# Reshaping a minibinder against a bacterial four helix bundle protein

The target was a bacterial four helix bundle protein, possibly a single domain of it: MITSFKYLKVWERADQLAHKIFDMTEAFPKVYLYDLVSQLRRAALSIPTNIAEGCASVHSSEFLQFLNIARRSLSETQYLVGFAFRRQLIQQAELLELESLFIEISKMLNSLMASIRRKKRPLSSLPLTTQHLTLPPG

The starting minibinder: MTESERIIKEARKTLRPILKRASGVEDPDELSELMKLNFVEDVTDPEEFVSFVLWFYHISLLN

The predicted pose of the binder on its target:
Amino acid sequence: MITSFKYLKVWERADQLAHKIFDMTEAFPKVYLYDLVSQLRRAALSIPTNIAEGCASVHSSEFLQFLNIARRSLSETQYLVGFAFRRQLIQQAELLELESLFIEISKMLNSLMASIRRKKRPLSSLPLTTQHLTLPPG
Amino acid sequence: MTESERIIKEARKTLRPILKRASGVEDPDELSELMKLNFVEDVTDPEEFVSFVLWFYHISLLN
């Protein structure tokens, strides 16, 4: 499942956030290019990147490690966006849009990690392959 | 509602008994909300989507 991460809603939102950050920082004065813009873009891109890499995991502990890195990168992005706002590089409307995405992505990351950590019954007693499941025609 | 949204909604209904065991979530309304929170609603390949969801819950058991 090389492109399996596309089915995670949190990846979709993190990708959206990363694109929005790249678009917004294009308008920043060039004096910020090698410090603030570089750090902000790197942090924002790290979120969907680590989610995608986690989907190549063999074990849940590996998956959780990547998701935790994504969560930390979200926190770094949040700080840098706040810094950019205080430097008057982004408008309040833009900040509010980004804050809405931060809240949503944080909620989704926490939900996904909790789902992975939740104690479960073994699946070996049920046929859970797609070979035993039918989808309604559609 | 898009065709993709309908396919996903019906796939979630079909998988619910299995997902209840795999997820550890007993309340069907809570499970439905977690499914909406965790997974995209608009897909073009329902069989691939189902395989991914099963993989996600299977890997959760492997620790």

All structures and binding outcomes described here were computed, not measured.

## The loop and helix 3

Round 1 put methionine in place of the binder's Glu41, a loop residue salt-bridged to target Lys9, and glutamate in place of Leu54, which rested on target Leu133 from helix 3. Computed binding went down sharply, and the starting sequence remained the working design. No reliable complex emerged. Losing the salt bridge or setting a charge against leucine could have been responsible.

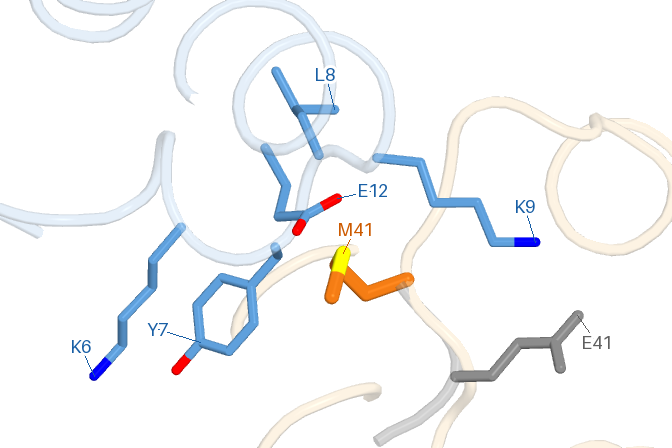
Methionine (orange) in place of Glu41 (gray), with target residues, including Lys9 and Glu12, in blue. Only one of the repeated predictions is pictured each time, with dashes for its possible hydrogen bonds; the text follows the consensus of the predictions, so the two can differ.

Round 2 tried asparagine in place of Leu15, which touched target Leu133, and phenylalanine in place of Asn63, which hydrogen-bonded to target Ser60. The pair scored below the working design. Asn15 bonded to the backbone of target Thr134, and Phe63's backbone to target Lys119, perhaps too little to repay the lost contacts.

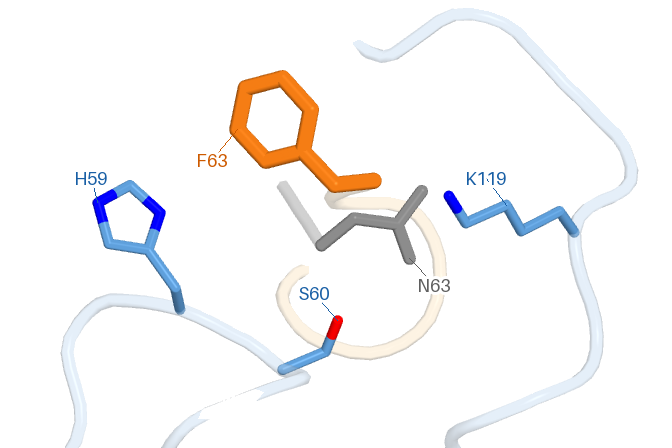
Phenylalanine in place of Asn63, with target His59, Ser60 and Lys119.

Round 3 put aspartate in place of Glu48, which formed a salt bridge with target Lys6 and both packed and hydrogen-bonded against target Tyr7. The change was predicted to be tolerated, but was not kept. Asp48 held Tyr7 and let go of Lys6, suggesting that the bridge was dispensable.

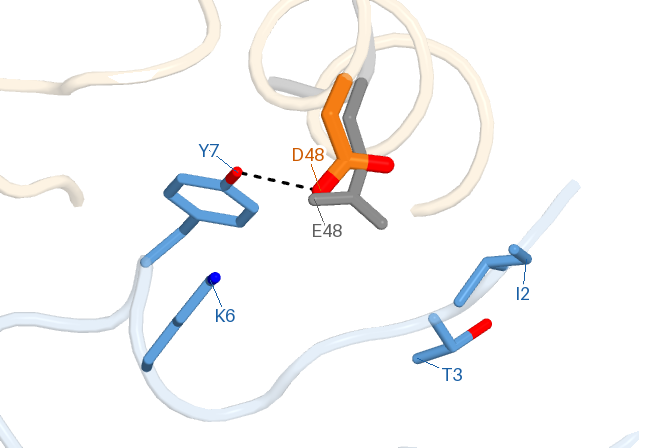
Aspartate in place of Glu48, with target Lys6 and Tyr7.

Round 4 tested glutamine in place of the binder's Ser60, which lay against target Lys120. Computed binding hardly moved, and serine stayed. The longer side chain also reached target Ile116, a gain possibly offset by losses elsewhere.

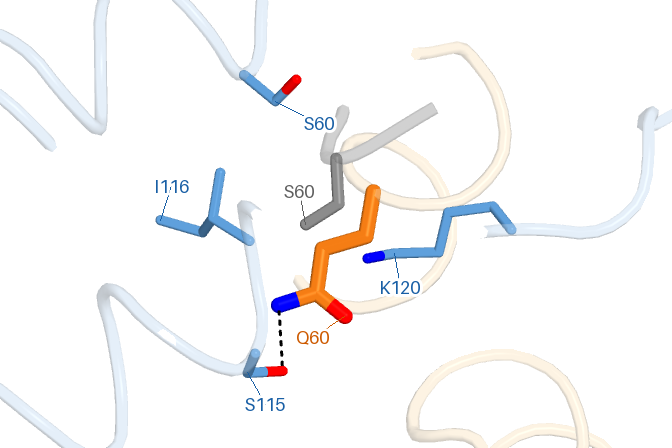
Glutamine in place of binder Ser60, with target Ile116 and Lys120.

Round 5 combined threonine in place of Ser23, whose backbone bonded to target Arg118, aspartate in place of Glu48, beside target Lys6 and Tyr7, and threonine in place of Ser60, beside target Lys120. Computed binding went up, and this became the working design. The binder shifted: Thr23 had no lasting contact, Asp48 kept target Tyr7, and Thr60 met target Phe63 and Ile116. Threonine's extra methyl may have suited that hydrophobic pair, though neither threonine was tested alone.

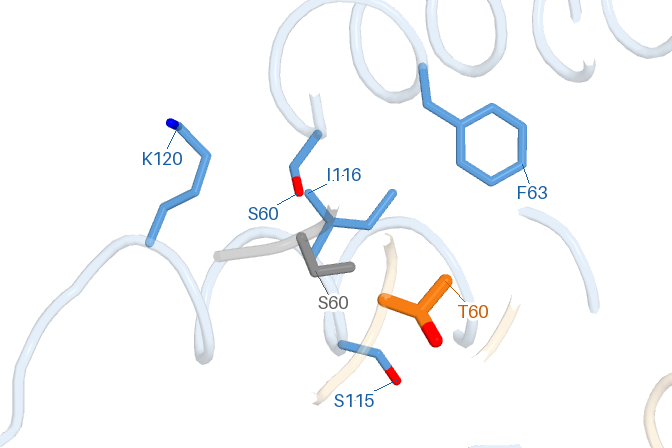
Threonine in place of binder Ser60, with target Phe63, Ile116 and Lys120.

## Around target Tyr7, Leu8 and Lys9

Round 6 put serine in place of Lys36, whose backbone in helix 2 hydrogen-bonded to target Lys9. The variant was expected to be a much stronger binder and was carried forward. That bond survived as the binder moved, bringing Ile7 onto target Leu133 and Arg21 into hydrogen bonds with target Arg118 and Arg121. Removing a positive charge near Lys9 plausibly relieved repulsion.

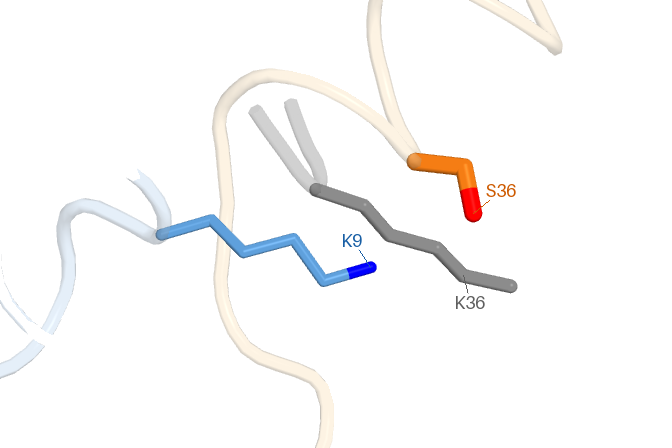
Serine in place of Lys36 near target Lys9, with the old binder overlaid on the new pose.

Round 7 brought glutamine in place of Thr14, serine in place of Phe52 and isoleucine in place of Leu61. Thr14 had touched target Thr129 and Thr130; Phe52, target Ser4, Tyr7 and Leu8; and Leu61, target Lys120. The trio scored far below the working design. Gln14 only brushed the target, Ile61 added target Leu123, and Ser52 no longer reached Leu8. Losing the large ring was one likely cost.

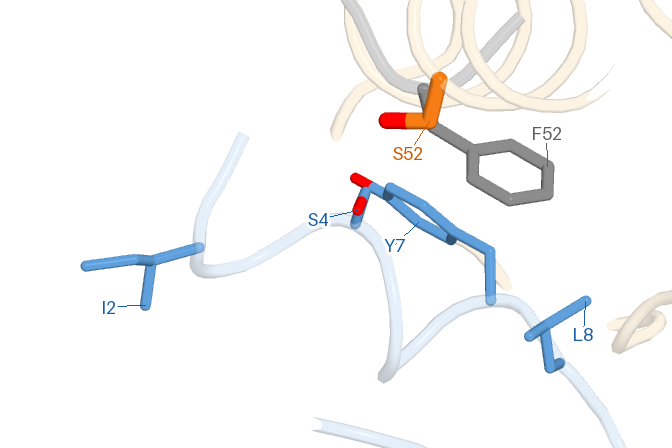
Serine in place of Phe52, with target Ser4, Tyr7 and Leu8.

Round 8 paired threonine in place of Ile7, which touched target Leu133, with leucine in place of Phe52, on target Ser4, Tyr7 and Leu8. This was predicted to be severely damaging and was dropped. Thr7 lost its contact and the binder moved, although Leu52 kept the same partners. A flat ring may have fitted there better, but the loss at position 7 could also have explained the result.

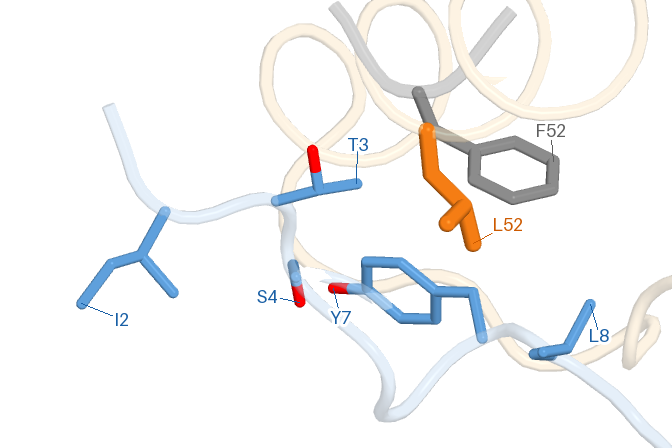
Leucine in place of Phe52, with target Ser4, Tyr7 and Leu8.

## Helices 1 and 3 along the target's tail

Round 9 put valine in place of Ala22, aspartate in place of Ser36 and proline in place of Leu61, which had contacted target Ser115, Lys9 and Lys120, respectively. Computed binding went down steeply, and nothing was kept. The binder could not be placed with confidence. Proline may have disrupted helix 3, though its effect was not isolated.

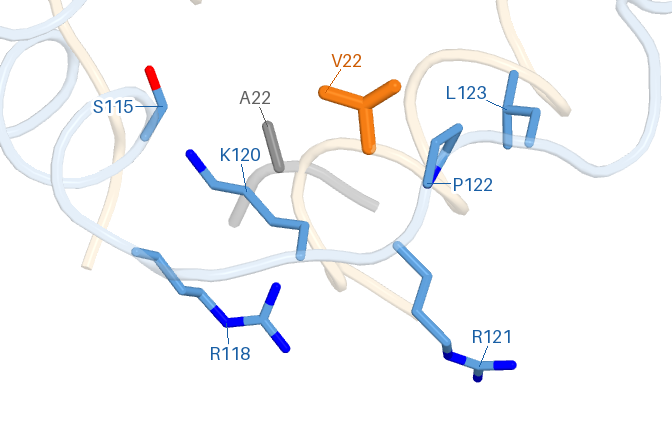
Valine in place of Ala22, overlaid on the earlier pose, with target Ser115, Arg118 and Leu123.

Round 10 tried glutamine in place of Thr23, then touching target Ser115, phenylalanine in place of Val50, on target Leu133, and tyrosine in place of Trp55. The tryptophan had rested on target Ser4, Cys55 and Phe63 and bonded to the backbone of target Ser57. Expected to be a far weaker binder, the variant was discarded. With no dependable complex to inspect, loss of the indole's fit and crowding by the larger residues both remained possible causes.

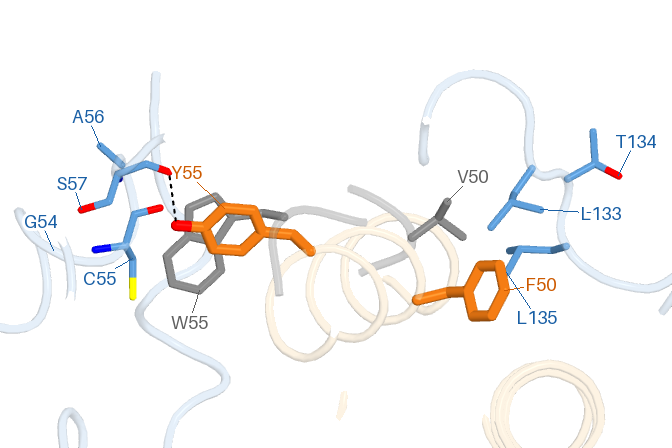
Tyrosine in place of Trp55 and phenylalanine in place of Val50, with target Cys55, Ser57 and Leu133.

Round 11 put methionine in place of Gly24, which grazed target Arg118, and lysine in place of Leu61, on target Lys120. The result scored far below the working design. Met24 found no stable partner, and Lys61 lay against target Lys119. The binder's loop may have needed glycine's flexibility, or this basic stretch of target may have repelled lysine.

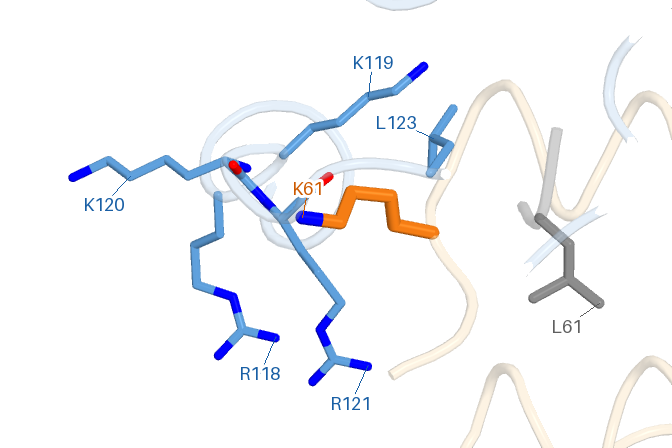
Lysine in place of Leu61 near target Lys119 and Lys120, with the old binder overlaid on the new pose.

## Helix 2 against target Ser111 and Ser115

Round 12 introduced alanine in place of Pro17, which skimmed target Leu123 and Pro127, and histidine in place of Asn38, which hydrogen-bonded to target Ser111 and, backbone to backbone, to target Lys9. The pair was predicted to be advantageous and joined the working design. Ala17 made no steady contact. His38 kept the backbone bond, lay across target Ser111, Leu112 and Ser115, and hydrogen-bonded to Ser115, while Arg21 lost its earlier bonds as the binder shifted. The ring's broader contact, a steadier helix 1 without proline, or both could have helped.

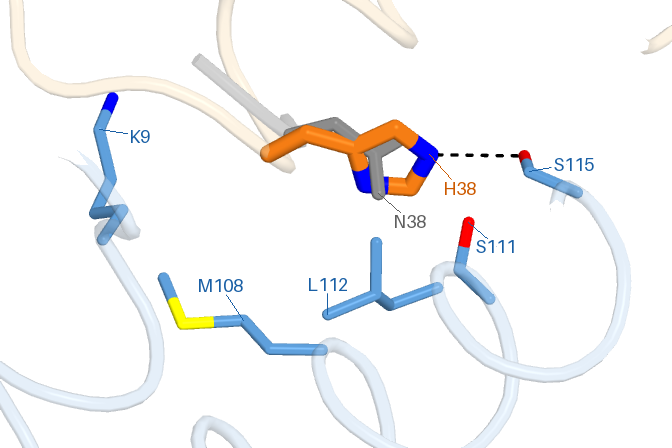
Histidine in place of Asn38, with target Lys9, Ser111, Leu112 and Ser115.

## Across the helices and the loop

Round 13 put glutamine in place of Glu10 and leucine in place of Ile18, which brushed target Thr134 and Leu128, respectively, plus threonine in place of Leu54, on target Leu135. Computed binding stayed level, so the working design stood. None of the new residues held a contact, suggesting that these positions contributed little.

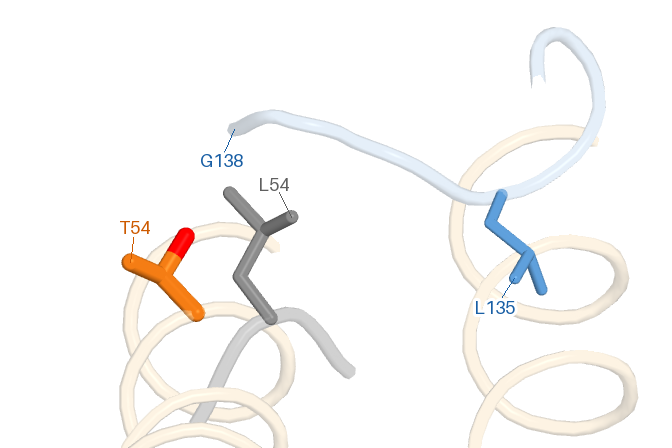
Threonine in place of Leu54, with target Leu135 and Gly138.

Round 14 tested only threonine in place of Glu10, at the fringe of target Thr134. It scored about the same and was not adopted. Thr10 had no regular partner, and there was probably little to lose.

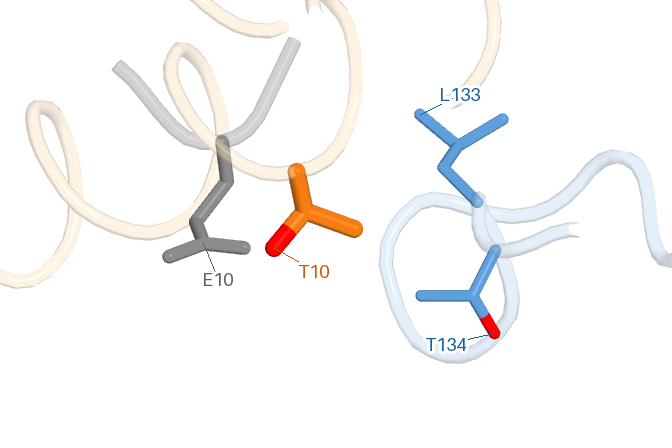
Threonine in place of Glu10, with target Leu133 and Thr134.

Round 15 combined methionine in place of Ile7, by then out of steady contact, alanine in place of Arg21, which grazed target Leu126, and valine in place of Ile59, which covered target Ser57 through Ser60 and Phe63. The set was predicted to be tolerated but was not retained. Met7 stayed clear, and Ala21 skimmed target Arg121. Val59 lost target Val58 but bonded backbone to backbone with target Ser60, apparently preserving enough of the fit.

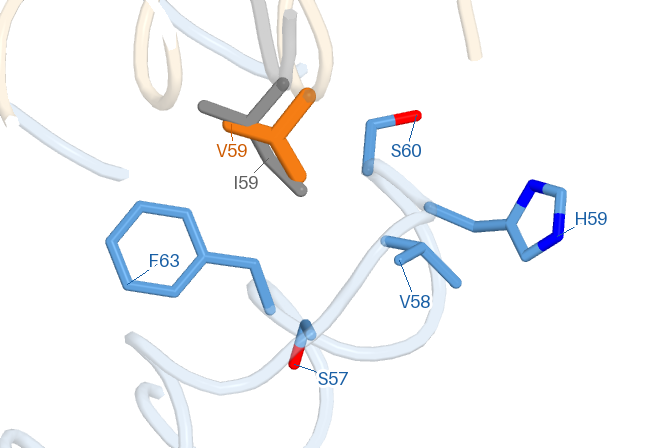
Valine in place of Ile59, with target Ser57 through Ser60 and Phe63.

Round 16 put serine in place of Leu37, which leaned on target Lys107, Met108 and Ser111, and tryptophan in place of Phe49, on target Tyr7. Computed binding was essentially unchanged, and neither was kept. Trp49 still met Tyr7, while Ser37 made only glancing contacts. The contacts did not explain why losing leucine's packing cost so little.

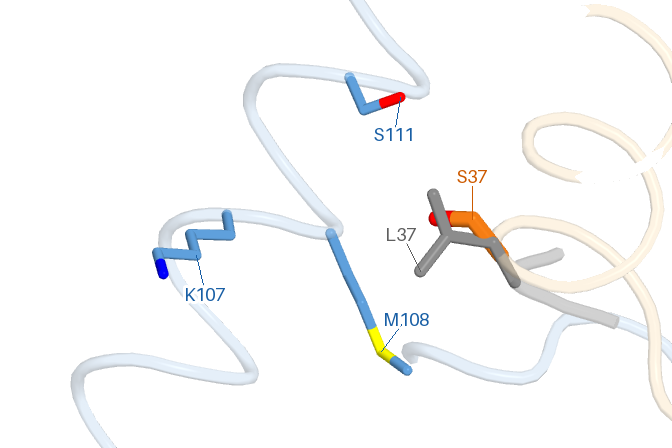
Serine in place of Leu37, with target Lys107, Met108 and Ser111.

Round 17 tried glutamate in place of Arg21, loosely near target Leu126, and methionine in place of Leu54, on target Leu135. The variant scored level with the working design, which stayed. Glu21 scarcely reached target Arg121 and Met54 held no contact, again implying peripheral roles.

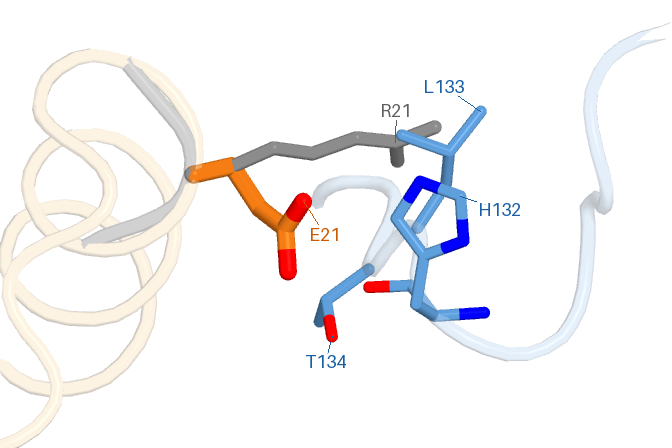
Glutamate in place of Arg21, with target His132, Leu133 and Thr134 and the old binder overlaid on the new pose.

Round 18 put asparagine in place of Arg21, which grazed target Leu126, glutamate in place of Phe39, on target Leu8, and tyrosine in place of Phe49, on target Tyr7. The variant was expected to be a weaker binder and was set aside. Asn21 met target Leu123 and Tyr49 kept Tyr7, but Glu39 left Leu8 and His38 lost target Ser115. Since positions 21 and 49 had accepted other changes, trading Phe39's ring for a charge was the likeliest cause.

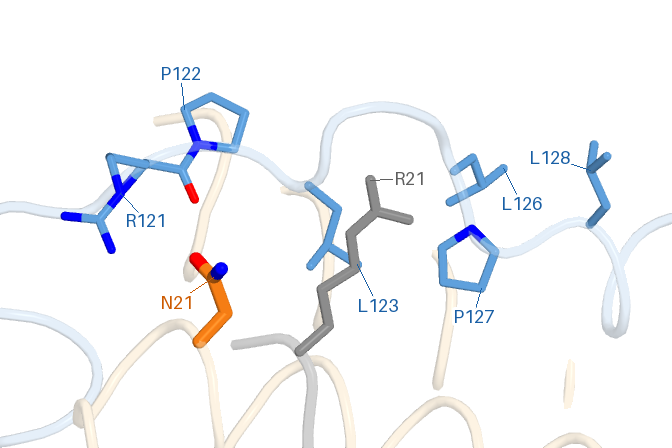
Asparagine in place of Arg21, with target Arg121, Leu123 and Leu126.

## The whole interface

The best design came from round 12 and carried Ala17, Thr23, Ser36, His38, Asp48 and Thr60. It scored far above the start, with a confidently predicted interface.

Its sequence: MTESERIIKEARKTLRAILKRATGVEDPDELSELMSLHFVEDVTDPEDFVSFVLWFYHITLLN

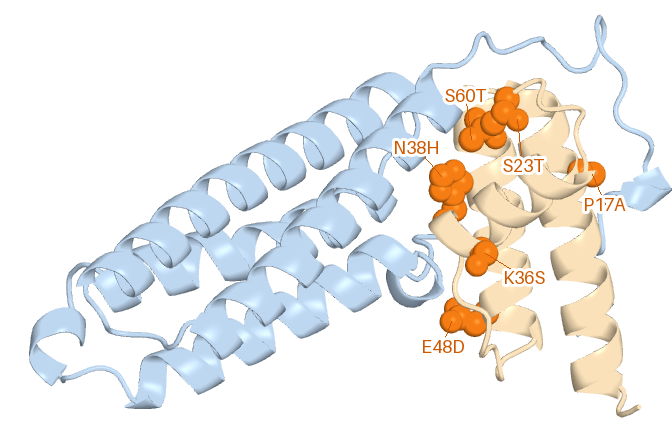
The final complex, with the target pale blue, the binder pale orange and side chains differing from the start as orange spheres.

The predictions favored small, neutral serine over lysine at binder position 36, beside target Lys9, the only gain traced to a single change. Nearby, the backbones of His38 and Val40 paired with target Lys9 and Tyr7. Aromatic residues at 39, 49 and 52 covered target Tyr7 and Leu8, and either acid served at 48, where aspartate reached target Lys6 in the final model. Along helix 3, the favored designs set tryptophan at 55 and a branched hydrophobic residue at 59 against target Phe63 and the loop around Ser57. Ala17, Thr23, His38 and Thr60 were favored only in combinations, and Thr60 held no steady contact in the final model.

Positions 10, 18 and 21 appeared permissive, and 54 accepted neutral replacements. Although the evidence came from grouped changes, the predictions argued against replacing Phe39, Phe52, Trp55 or Gly24, putting glutamate at 54 or proline in helix 3, and adding positive charge beside the target's Arg118 to Arg121.